The surface this binder covers on its target, a 5'-deoxynucleotidase from unclassified Planctomycetota, is a patchwork of helices and loops, where leucines, prolines and alanines lie among polar side chains such as arginine and glutamine. The minibinder, 84 residues long, lays two helices across it.

Target sequence: MNLPPEYHMRSDDDSPALAALLEMLALERLPRTGWLQAGLPQAESIAAHSHGVATLALTLGTQVEPPLDVDRVVTLCVAHDLPEARLGDLPRTAADLLPPGAKRSAEEAAGDALLEPFGPQSRARLEEYLIGETREARFARVCDRLQLALRLLAYARAGARGLGRFRRGVEGLDCSEFDVAREMRDEVVAAIVATGAFE

Starting binder sequence: SSPAEEARIRAADEEIDRKFGALLDENYVTTLGLIYESARKKIQGDPGDAAEIEAEYYRNMRKAVQRLDAKLLALFERHQRLRQ

This is the structural model for those sequences.
Amino acid sequence: MNLPPEYHMRSDDDSPALAALLEMLALERLPRTGWLQAGLPQAESIAAHSHGVATLALTLGTQVEPPLDVDRVVTLCVAHDLPEARLGDLPRTAADLLPPGAKRSAEEAAGDALLEPFGPQSRARLEEYLIGETREARFARVCDRLQLALRLLAYARAGARGLGRFRRGVEGLDCSEFDVAREMRDEVVAAIVATGAFE
Amino acid sequence: SSPAEEARIRAADEEIDRKFGALLDENYVTTLGLIYESARKKIQGDPGDAAEIEAEYYRNMRKAVQRLDAKLLALFERHQRLRQ
Repeated sequence: MNLPPEYHMRSDDDSPALAALLEMLALERLPRTGWLQAGLPQAESIAAHSHGVATLALTLGTQVEPPLDVDRVVTLCVAHDLPEARLGDLPRTAADLLPPGAKRSAEEAAGDALLEPFGPQSRARLEEYLIGETREARFARVCDRLQLALRLLAYARAGARGLGRFRRGVEGLDCSEFDVAREMRDEVVAAIVATGAFE
Repeated sequence: SSPAEEARIRAADEEIDRKFGALLDENYVTTLGLIYESARKKIQGDPGDAAEIEAEYYRNMRKAVQRLDAKLLALFERHQRLRQ
């Protein structure tokens, strides 16, 4: 009889901060739902995805003109999926049908609860990402999109086939505001096409 | 649209927000964690079966995602009915 992960990972005596940090470890165990729905084996974890997004911010972010606050972009990227420790990575098929505010409200509520023990700074960065209005937040969101394309290329080069369901989505990823990201998206898409995986 | 129709639409949106929040409070992540822990314990007990246990793990995770997706679709359908 298995107890819930909360049971195994926390004690009634744990401080709120310790309990929150233990809960965030779920990101390492939870696979990305898009890959699961596609039937791909060994779907990357949410934590692996977030690290990949932050890495794109750390590298490509330095090439943006006019310059971004790259440290801020990296912070936004690390924070962006923290709510998924409580929500999981919501499947896009049905979630995209809900009113736009419903998903955002859930992400804000989960993030507020998780980050409450740590004061306002981390919560403000998550909120900045979720609102998506600063140049740094818009670039962090572009890194999130681009990481999906990059992972898809990795799957294709590892031998995955029948990926045609992803073609329109990756070709249409909105990277146009930032030249370096748009150029990388185009290179990645061309590389996926060259593998034959969309066929 | 009339003030009464606008009030009905606002109430429908508010009810859906509450129900979406309640759906998430069902500890969906707890269910995923149980699937993870079950697989981890099985591999510890029978390391030679690790590949088979891992394949079963991803199948079970996919099923859990499918169940959540179905609940979200039902919530969407309810929202459409409430706004009519």

Every structure and outcome here reflects a computed picture of the interface, and none comes from an experiment. Each variant is made from the best design so far and compared with it, and its substitutions are carried forward only if it comes out ahead.

What happens when the starting binder takes T30H+Y58I? The result is a large predicted loss. In the starting design, T30 on the first helix only grazes target P4, while Y58 on the second rests against target Q42 and A43. The variant cannot be placed reliably on the target, so its new contacts are unknown. A short, branched isoleucine may fail to cover the loop as the tyrosine ring does, though the histidine could also be responsible.

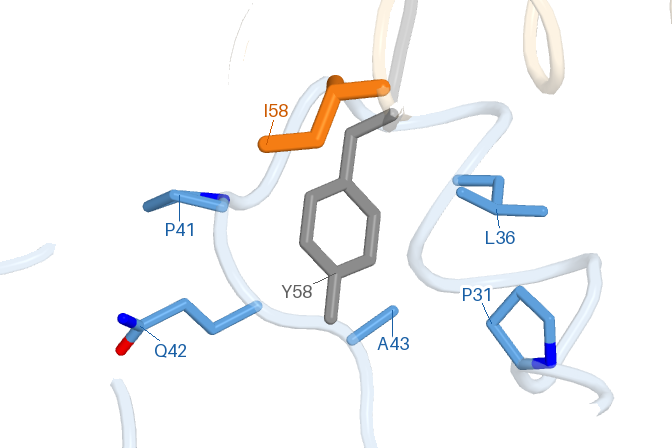
Y58I, overlaid on the earlier pose near target L36, Q42 and A43, with the old side chain gray, the new one orange and target residues blue. Here and below, any dashes link polar atoms that lie close in one sampled model; the text counts only contacts that most of the models share.

How does T30S+S38A fare? It is predicted to be harmful. Binder T30 has just its glancing contact with target P4, and binder S38 has no consistent partner, yet the modelled complex becomes uncertain once they lose a methyl and a hydroxyl group, respectively. The starting contacts do not explain this result.

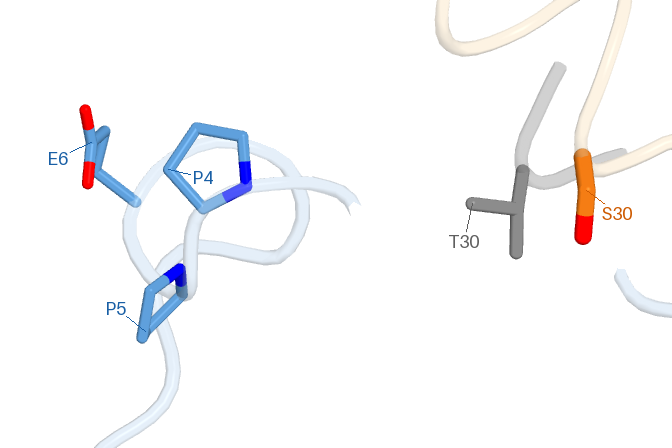
T30S beside target P4, P5 and E6.

What do the tryptophans of V29W+Y58W do? They are predicted to be strongly deleterious. Before the change, binder V29 sits against target R86 and L87, and binder Y58 against target Q42 and A43. Afterward, no dependable arrangement emerges. Tryptophan's double ring may be too bulky for one or both sites, but the two effects cannot be separated.

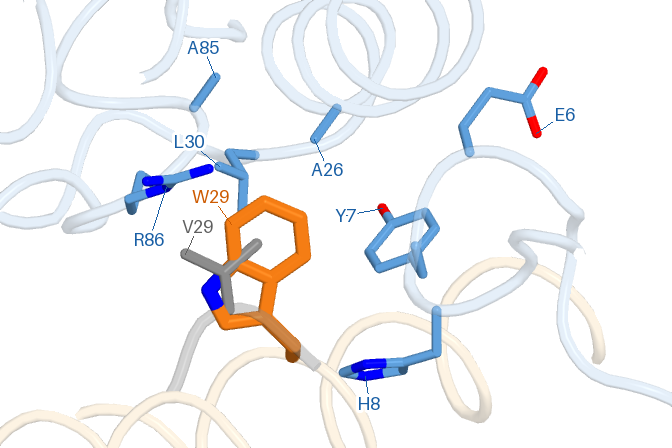
V29W among target Y7, H8, A26, L30, A85 and R86.

Where does F20H+Y36I+V65L leave the design? It suffers a large predicted loss. Binder F20 normally nestles among target L90, L98, A102, K103 and A106, binder Y36 lies along target R29, and binder V65 meets target T33, Q37 and P91. The variant's position is too uncertain to show what replaces these contacts. A polar histidine plausibly suits the mostly nonpolar patch less well than phenylalanine, although any of the substitutions could contribute.

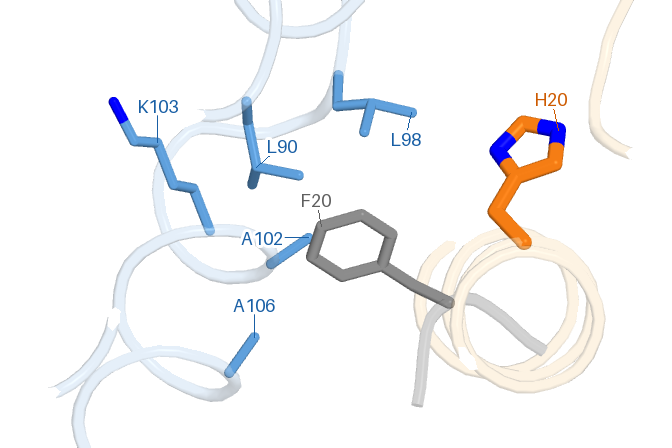
F20H, overlaid on the earlier pose, with target L90, L98, A102, K103 and A106.

What is the effect of L24F+Y28S+M61E? This set is predicted to be very harmful. At the start, binder L24 touches target L87 and L90, binder Y28 covers target G88, and binder M61 lies against target P31 and L36. With no trustworthy placement for the variant, the cause can only be inferred. Burying a glutamate beside proline and leucine is likely to be costly, and the size changes on the first helix may add to that.

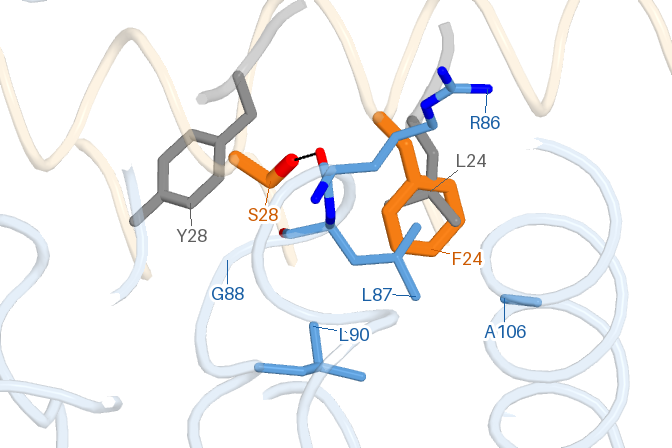
L24F+Y28S near target R86, L87, G88 and L90.

How does the binder respond to Q44E+F76A? The pair is predicted to be neutral, and it is not carried forward. Binder position 44 has no lasting contact as either glutamine or glutamate. At binder position 76, alanine still reaches target L97, which suggests that the phenylalanine ring is dispensable there. Elsewhere, binder Y28 leaves target G88 with no evident net cost.

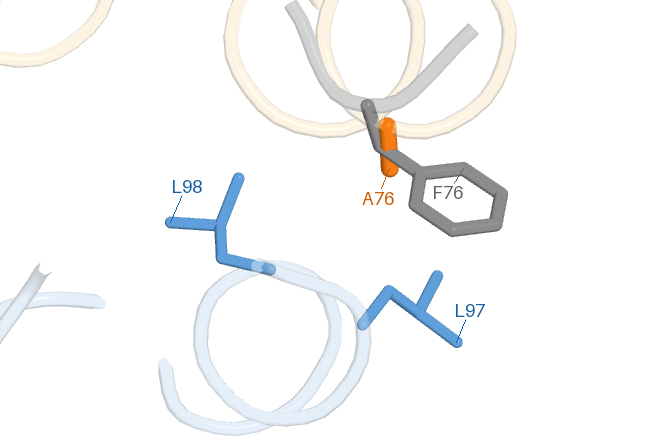
F76A next to target L97 and L98.

What comes of M61E+V65F+L72F, all on the second helix? A large loss is predicted. The original side chains form a nonpolar stripe on the binder: M61 meets target P31 and L36, V65 meets target T33, Q37 and P91, and L72 meets target P91, A94 and A95. The variant finds no well-defined seat, perhaps because a charge and larger rings disrupt this close fit. Both variants containing M61E fare badly, but neither tests it alone.

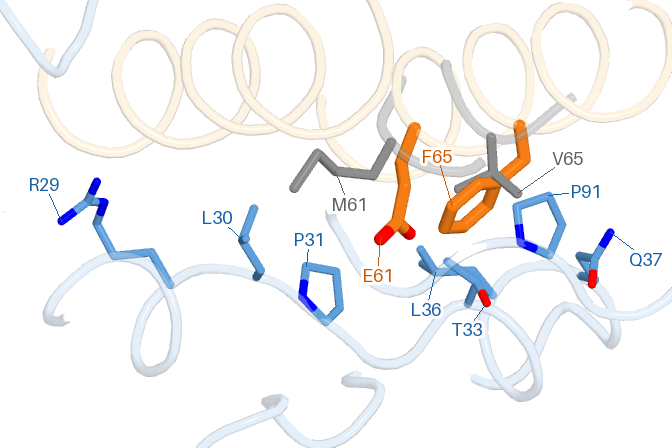
M61E+V65F, overlaid on the earlier pose, with target P31, T33, L36, Q37 and P91.

How does F20V+Y57D compare? It is predicted to be deleterious. Binder F20 had filled the patch around target L90 and L98, and binder Y57 had formed a hydrogen bond to the backbone of target R29. The new contacts cannot be read with confidence. Both replacements are shorter, so valine may leave a gap, and aspartate probably cannot stand in for the far-reaching tyrosine hydroxyl.

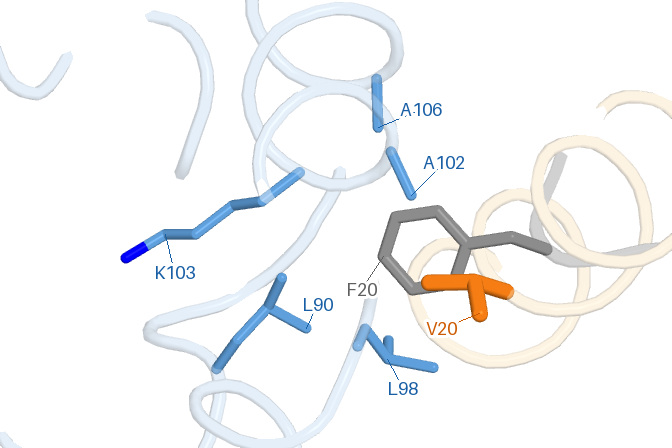
F20V, overlaid on the earlier pose, with target L90, L98, A102 and A106.

What follows from Q66D+L73I on the second helix? This is a predicted gain, and it becomes the best design so far. Binder Q66 had no regular partner, whereas D66 forms a hydrogen bond with target Q37, as binder D69 now does too. Binder L73 only skimmed target A94 and L97, but I73 settles against both and against target T93.

Aspartate is a good acceptor for a glutamine amide, and isoleucine's branching may fit this target helix more closely, so either could account for the gain. It comes even though binder F20 loses target A102 and K103, and binder V29 loses target L87.

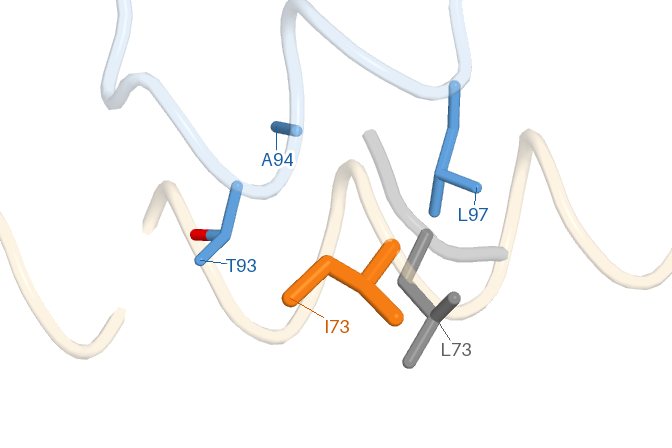
L73I alongside target T93, A94 and L97.

With those in place, what does I16F+V29E do on the first helix? It brings a large predicted gain, and both substitutions are kept. Binder F16 touches target P99, as I16 did. Binder V29 had leaned on target L30 and R86, while E29 holds no stable contact.

The binder also shifts on the target. Its Y28 gains a hydrogen bond to target E23 and lies against target R86, and its F20 regains target A102. In exchange, binder L32, Y36 and Y58 part from target L30, R29 and A43, respectively. The benefit may come from this new seating, with a glutamate that is comfortable in water, but neither substitution can take sole credit.

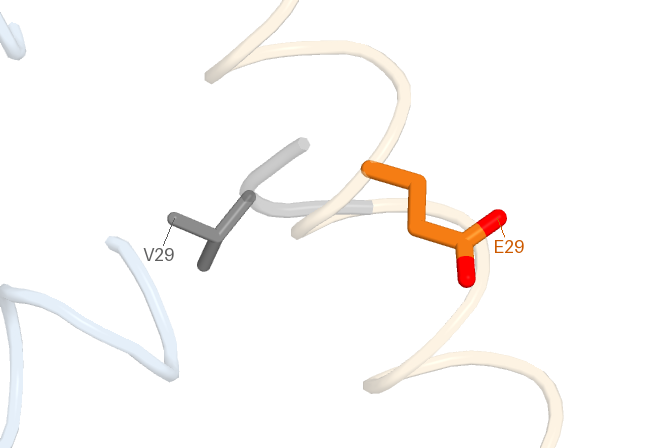
V29E, with the old binder overlaid on the new pose and no target residue near enough to draw.

What about E29V+F76A? The combination is predicted to be harmful and is set aside. The restored binder V29 contacts target R86 and L87, and binder A76 retains the contact with target L97. The binder moves again: its F16 gains target L98 and A102 and its L32 regains target L30, but its I35 loses target A26, R29 and L30. Since F76A was tolerated earlier, the shift is a plausible cause, perhaps encouraged by valine in this particular sequence.

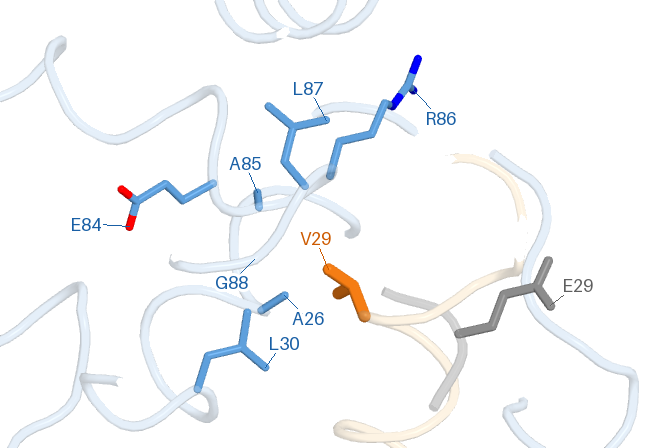
E29V, with the old binder overlaid on the new pose, near target L30, R86 and L87.

How does L32H+F76A+E77K turn out? It is predicted to be beneficial, making this the best design so far. Binder L32 had been resting on target H8, and H32 instead makes a hydrogen bond to the backbone of target A85, something a leucine side chain cannot do. Binder A76 stays against target L97, which binder K77 just brushes where E77 had no steady partner.

Elsewhere, binder F16 adds target L98 and A102, binder Y28 presses against target E23, and binder V65 loses target P91. The histidine's bond is a reasonable explanation for the gain, though it is not tested on its own.

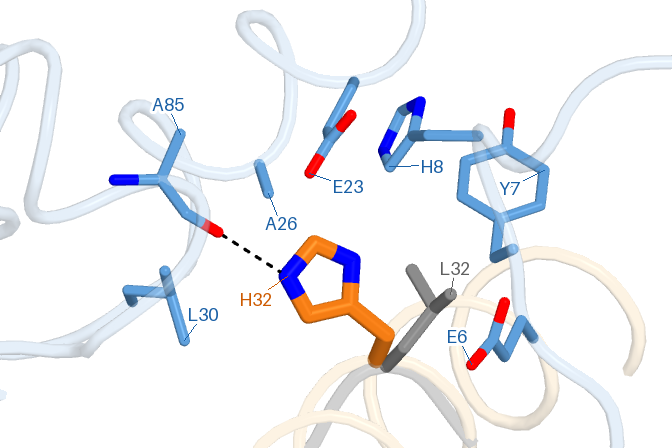
L32H among target Y7, H8, E23, L30 and A85.

What changes with E29V+G33S? The pair is predicted to be harmless but offers no advantage, so it is not kept. Binder E29 had only faint contact with target L3 and P4, and binder G33 had none that persisted. Both V29 and S33 now touch target Y7. Added contact does not always improve a design, and the effect of valine at binder position 29 seems to depend on the surrounding sequence.

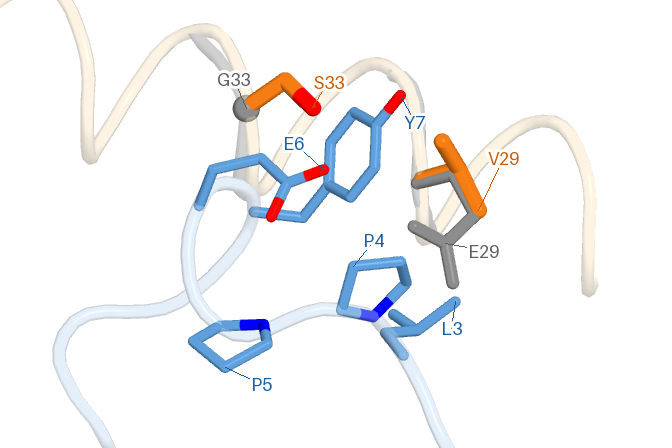
E29V+G33S beside the target stretch from L3 to Y7.

What does Y57E+D69R+I73L do to the design? It produces a predicted loss. Binder E57 forms a salt bridge with target R29, replacing the tyrosine's packing and backbone hydrogen bond, while binder S38 and E54 lose their own bonds to that arginine. Binder R69 keeps target P91 and bonds to target T93, but gives up the aspartate's bonds to target Q37 and the A94 backbone. Binder L73 holds target A94 and L97 but not T93.

Binder Y58 gains contacts with target L36 and the L40 backbone, yet the new interactions apparently do not repay the disruption around target R29 and Q37.

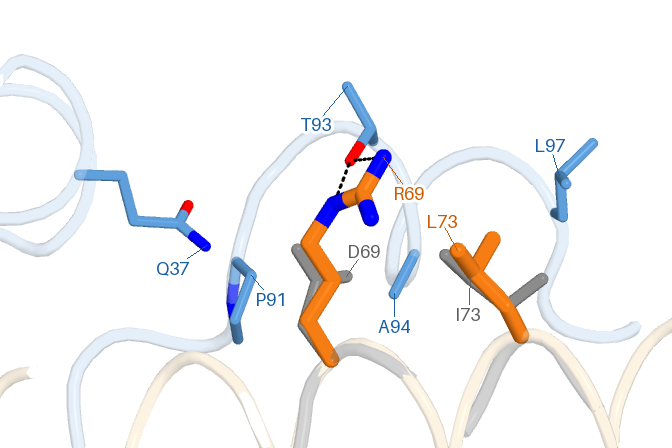
D69R+I73L with target Q37, P91, T93, A94 and L97.

Where does H32K+R62L+K77Y stand? It is predicted to be neutral, leaving the best design so far unchanged. Binder K32 trades the histidine's bond to target A85 for contact with target E6 and Y7. Binder L62 still lies against target L36 and Q37, without the arginine's bonds to their backbone, and binder Y77 makes fuller contact with target L97 than lysine did. The added packing may offset the lost hydrogen bonds, or those bonds may be worth less than they appear.

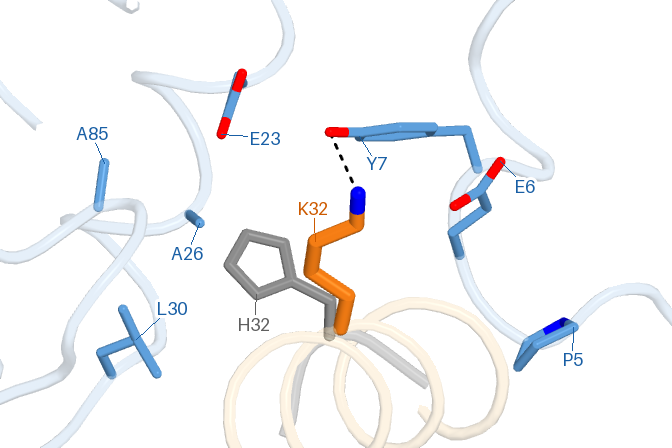
H32K near target E6, Y7, E23 and A85.

What results from E26F+D66A? The predicted loss is large. Binder position 26 has no consistent target contact before or after, while binder A66 cannot make the aspartate's hydrogen bond to target Q37. That missing bond is the most direct suspect, but an exposed phenylalanine could also matter, and the first helix changes partners. Binder Y28 loses its packing with target E23 and binder I35 loses target A26 and R29, as binder E29, H32 and Y36 pick up target M1, L30 and R29, respectively.

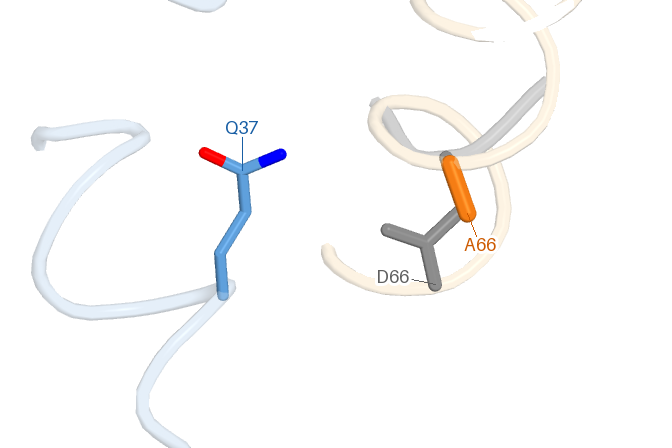
D66A and target Q37.

How does E26R+E37V+R67L perform? It is predicted to be deleterious. None of the original binder residues contacts the target steadily, and among the replacements only V37 does, at target Y7. Binder H32, Y36 and Y58 gain target L30, R29 and P31, respectively, but binder Y28 again loses its packing with target E23, and binder I35 leaves target A26 and R29. The substituted residues' own contacts explain little, so the effect may be indirect, through how the first helix sits.

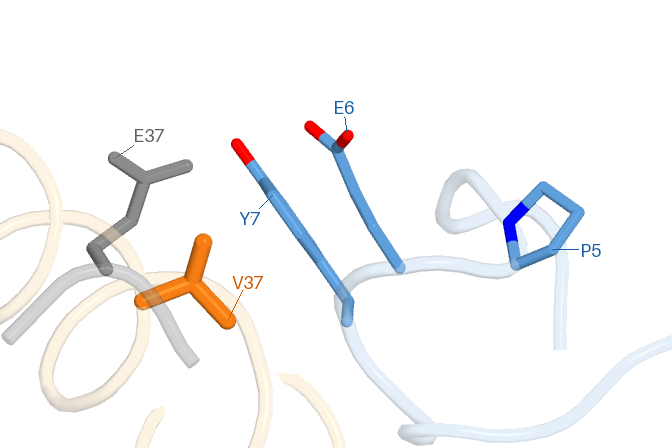
E37V beside target P5, E6 and Y7.

The best design overall carries I16F+V29E+L32H+Q66D+L73I+F76A+E77K. It shows a large predicted gain over the start, and its interface is modelled with confidence.

Final binder sequence: SSPAEEARIRAADEEFDRKFGALLDENYETTHGLIYESARKKIQGDPGDAAEIEAEYYRNMRKAVDRLDAKLIALAKRHQRLRQ

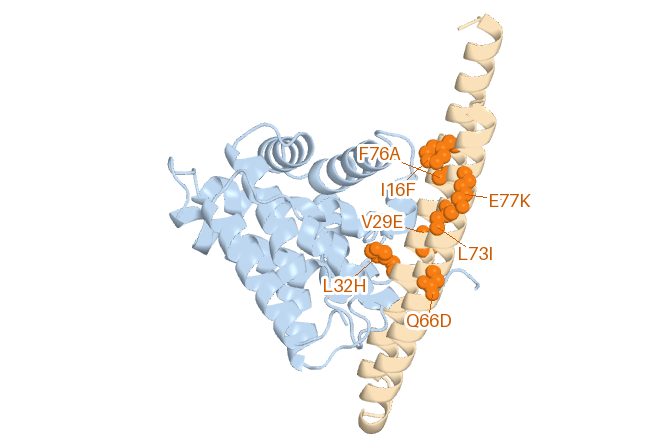
The whole final complex, with the target pale blue, the binder pale orange and side chains that differ from the start as orange spheres.

For this target, the predictions favor nonpolar side chains over its nonpolar patches. Binder F16 and F20 supply aromatic rings around target L98 and A102, and binder I35 covers target A26 and L30. On the second helix, binder M61 and V65 fit around target L36, while binder L72 and I73 meet target A94. Alanine appears sufficient at binder position 76.

The favored polar contacts center on target Q37 and R29. The glutamine takes hydrogen bonds from binder D66 and D69, and the arginine is held by binder S38, E54 and Y57. Binder Y28 bonds to target E23, and binder H32 and R62 bond to the target backbone, although these last two can be replaced in at least one combination.

The predictions argue against variants that put a charge at binder position 61, shrink F20 or make it polar, enlarge V65, or replace Y57, Y58, D66 or D69, with the caution that each of these was tried alongside other substitutions. They also favor preserving the seating of binder Y28 and I35, which can change even when the substitutions lie elsewhere.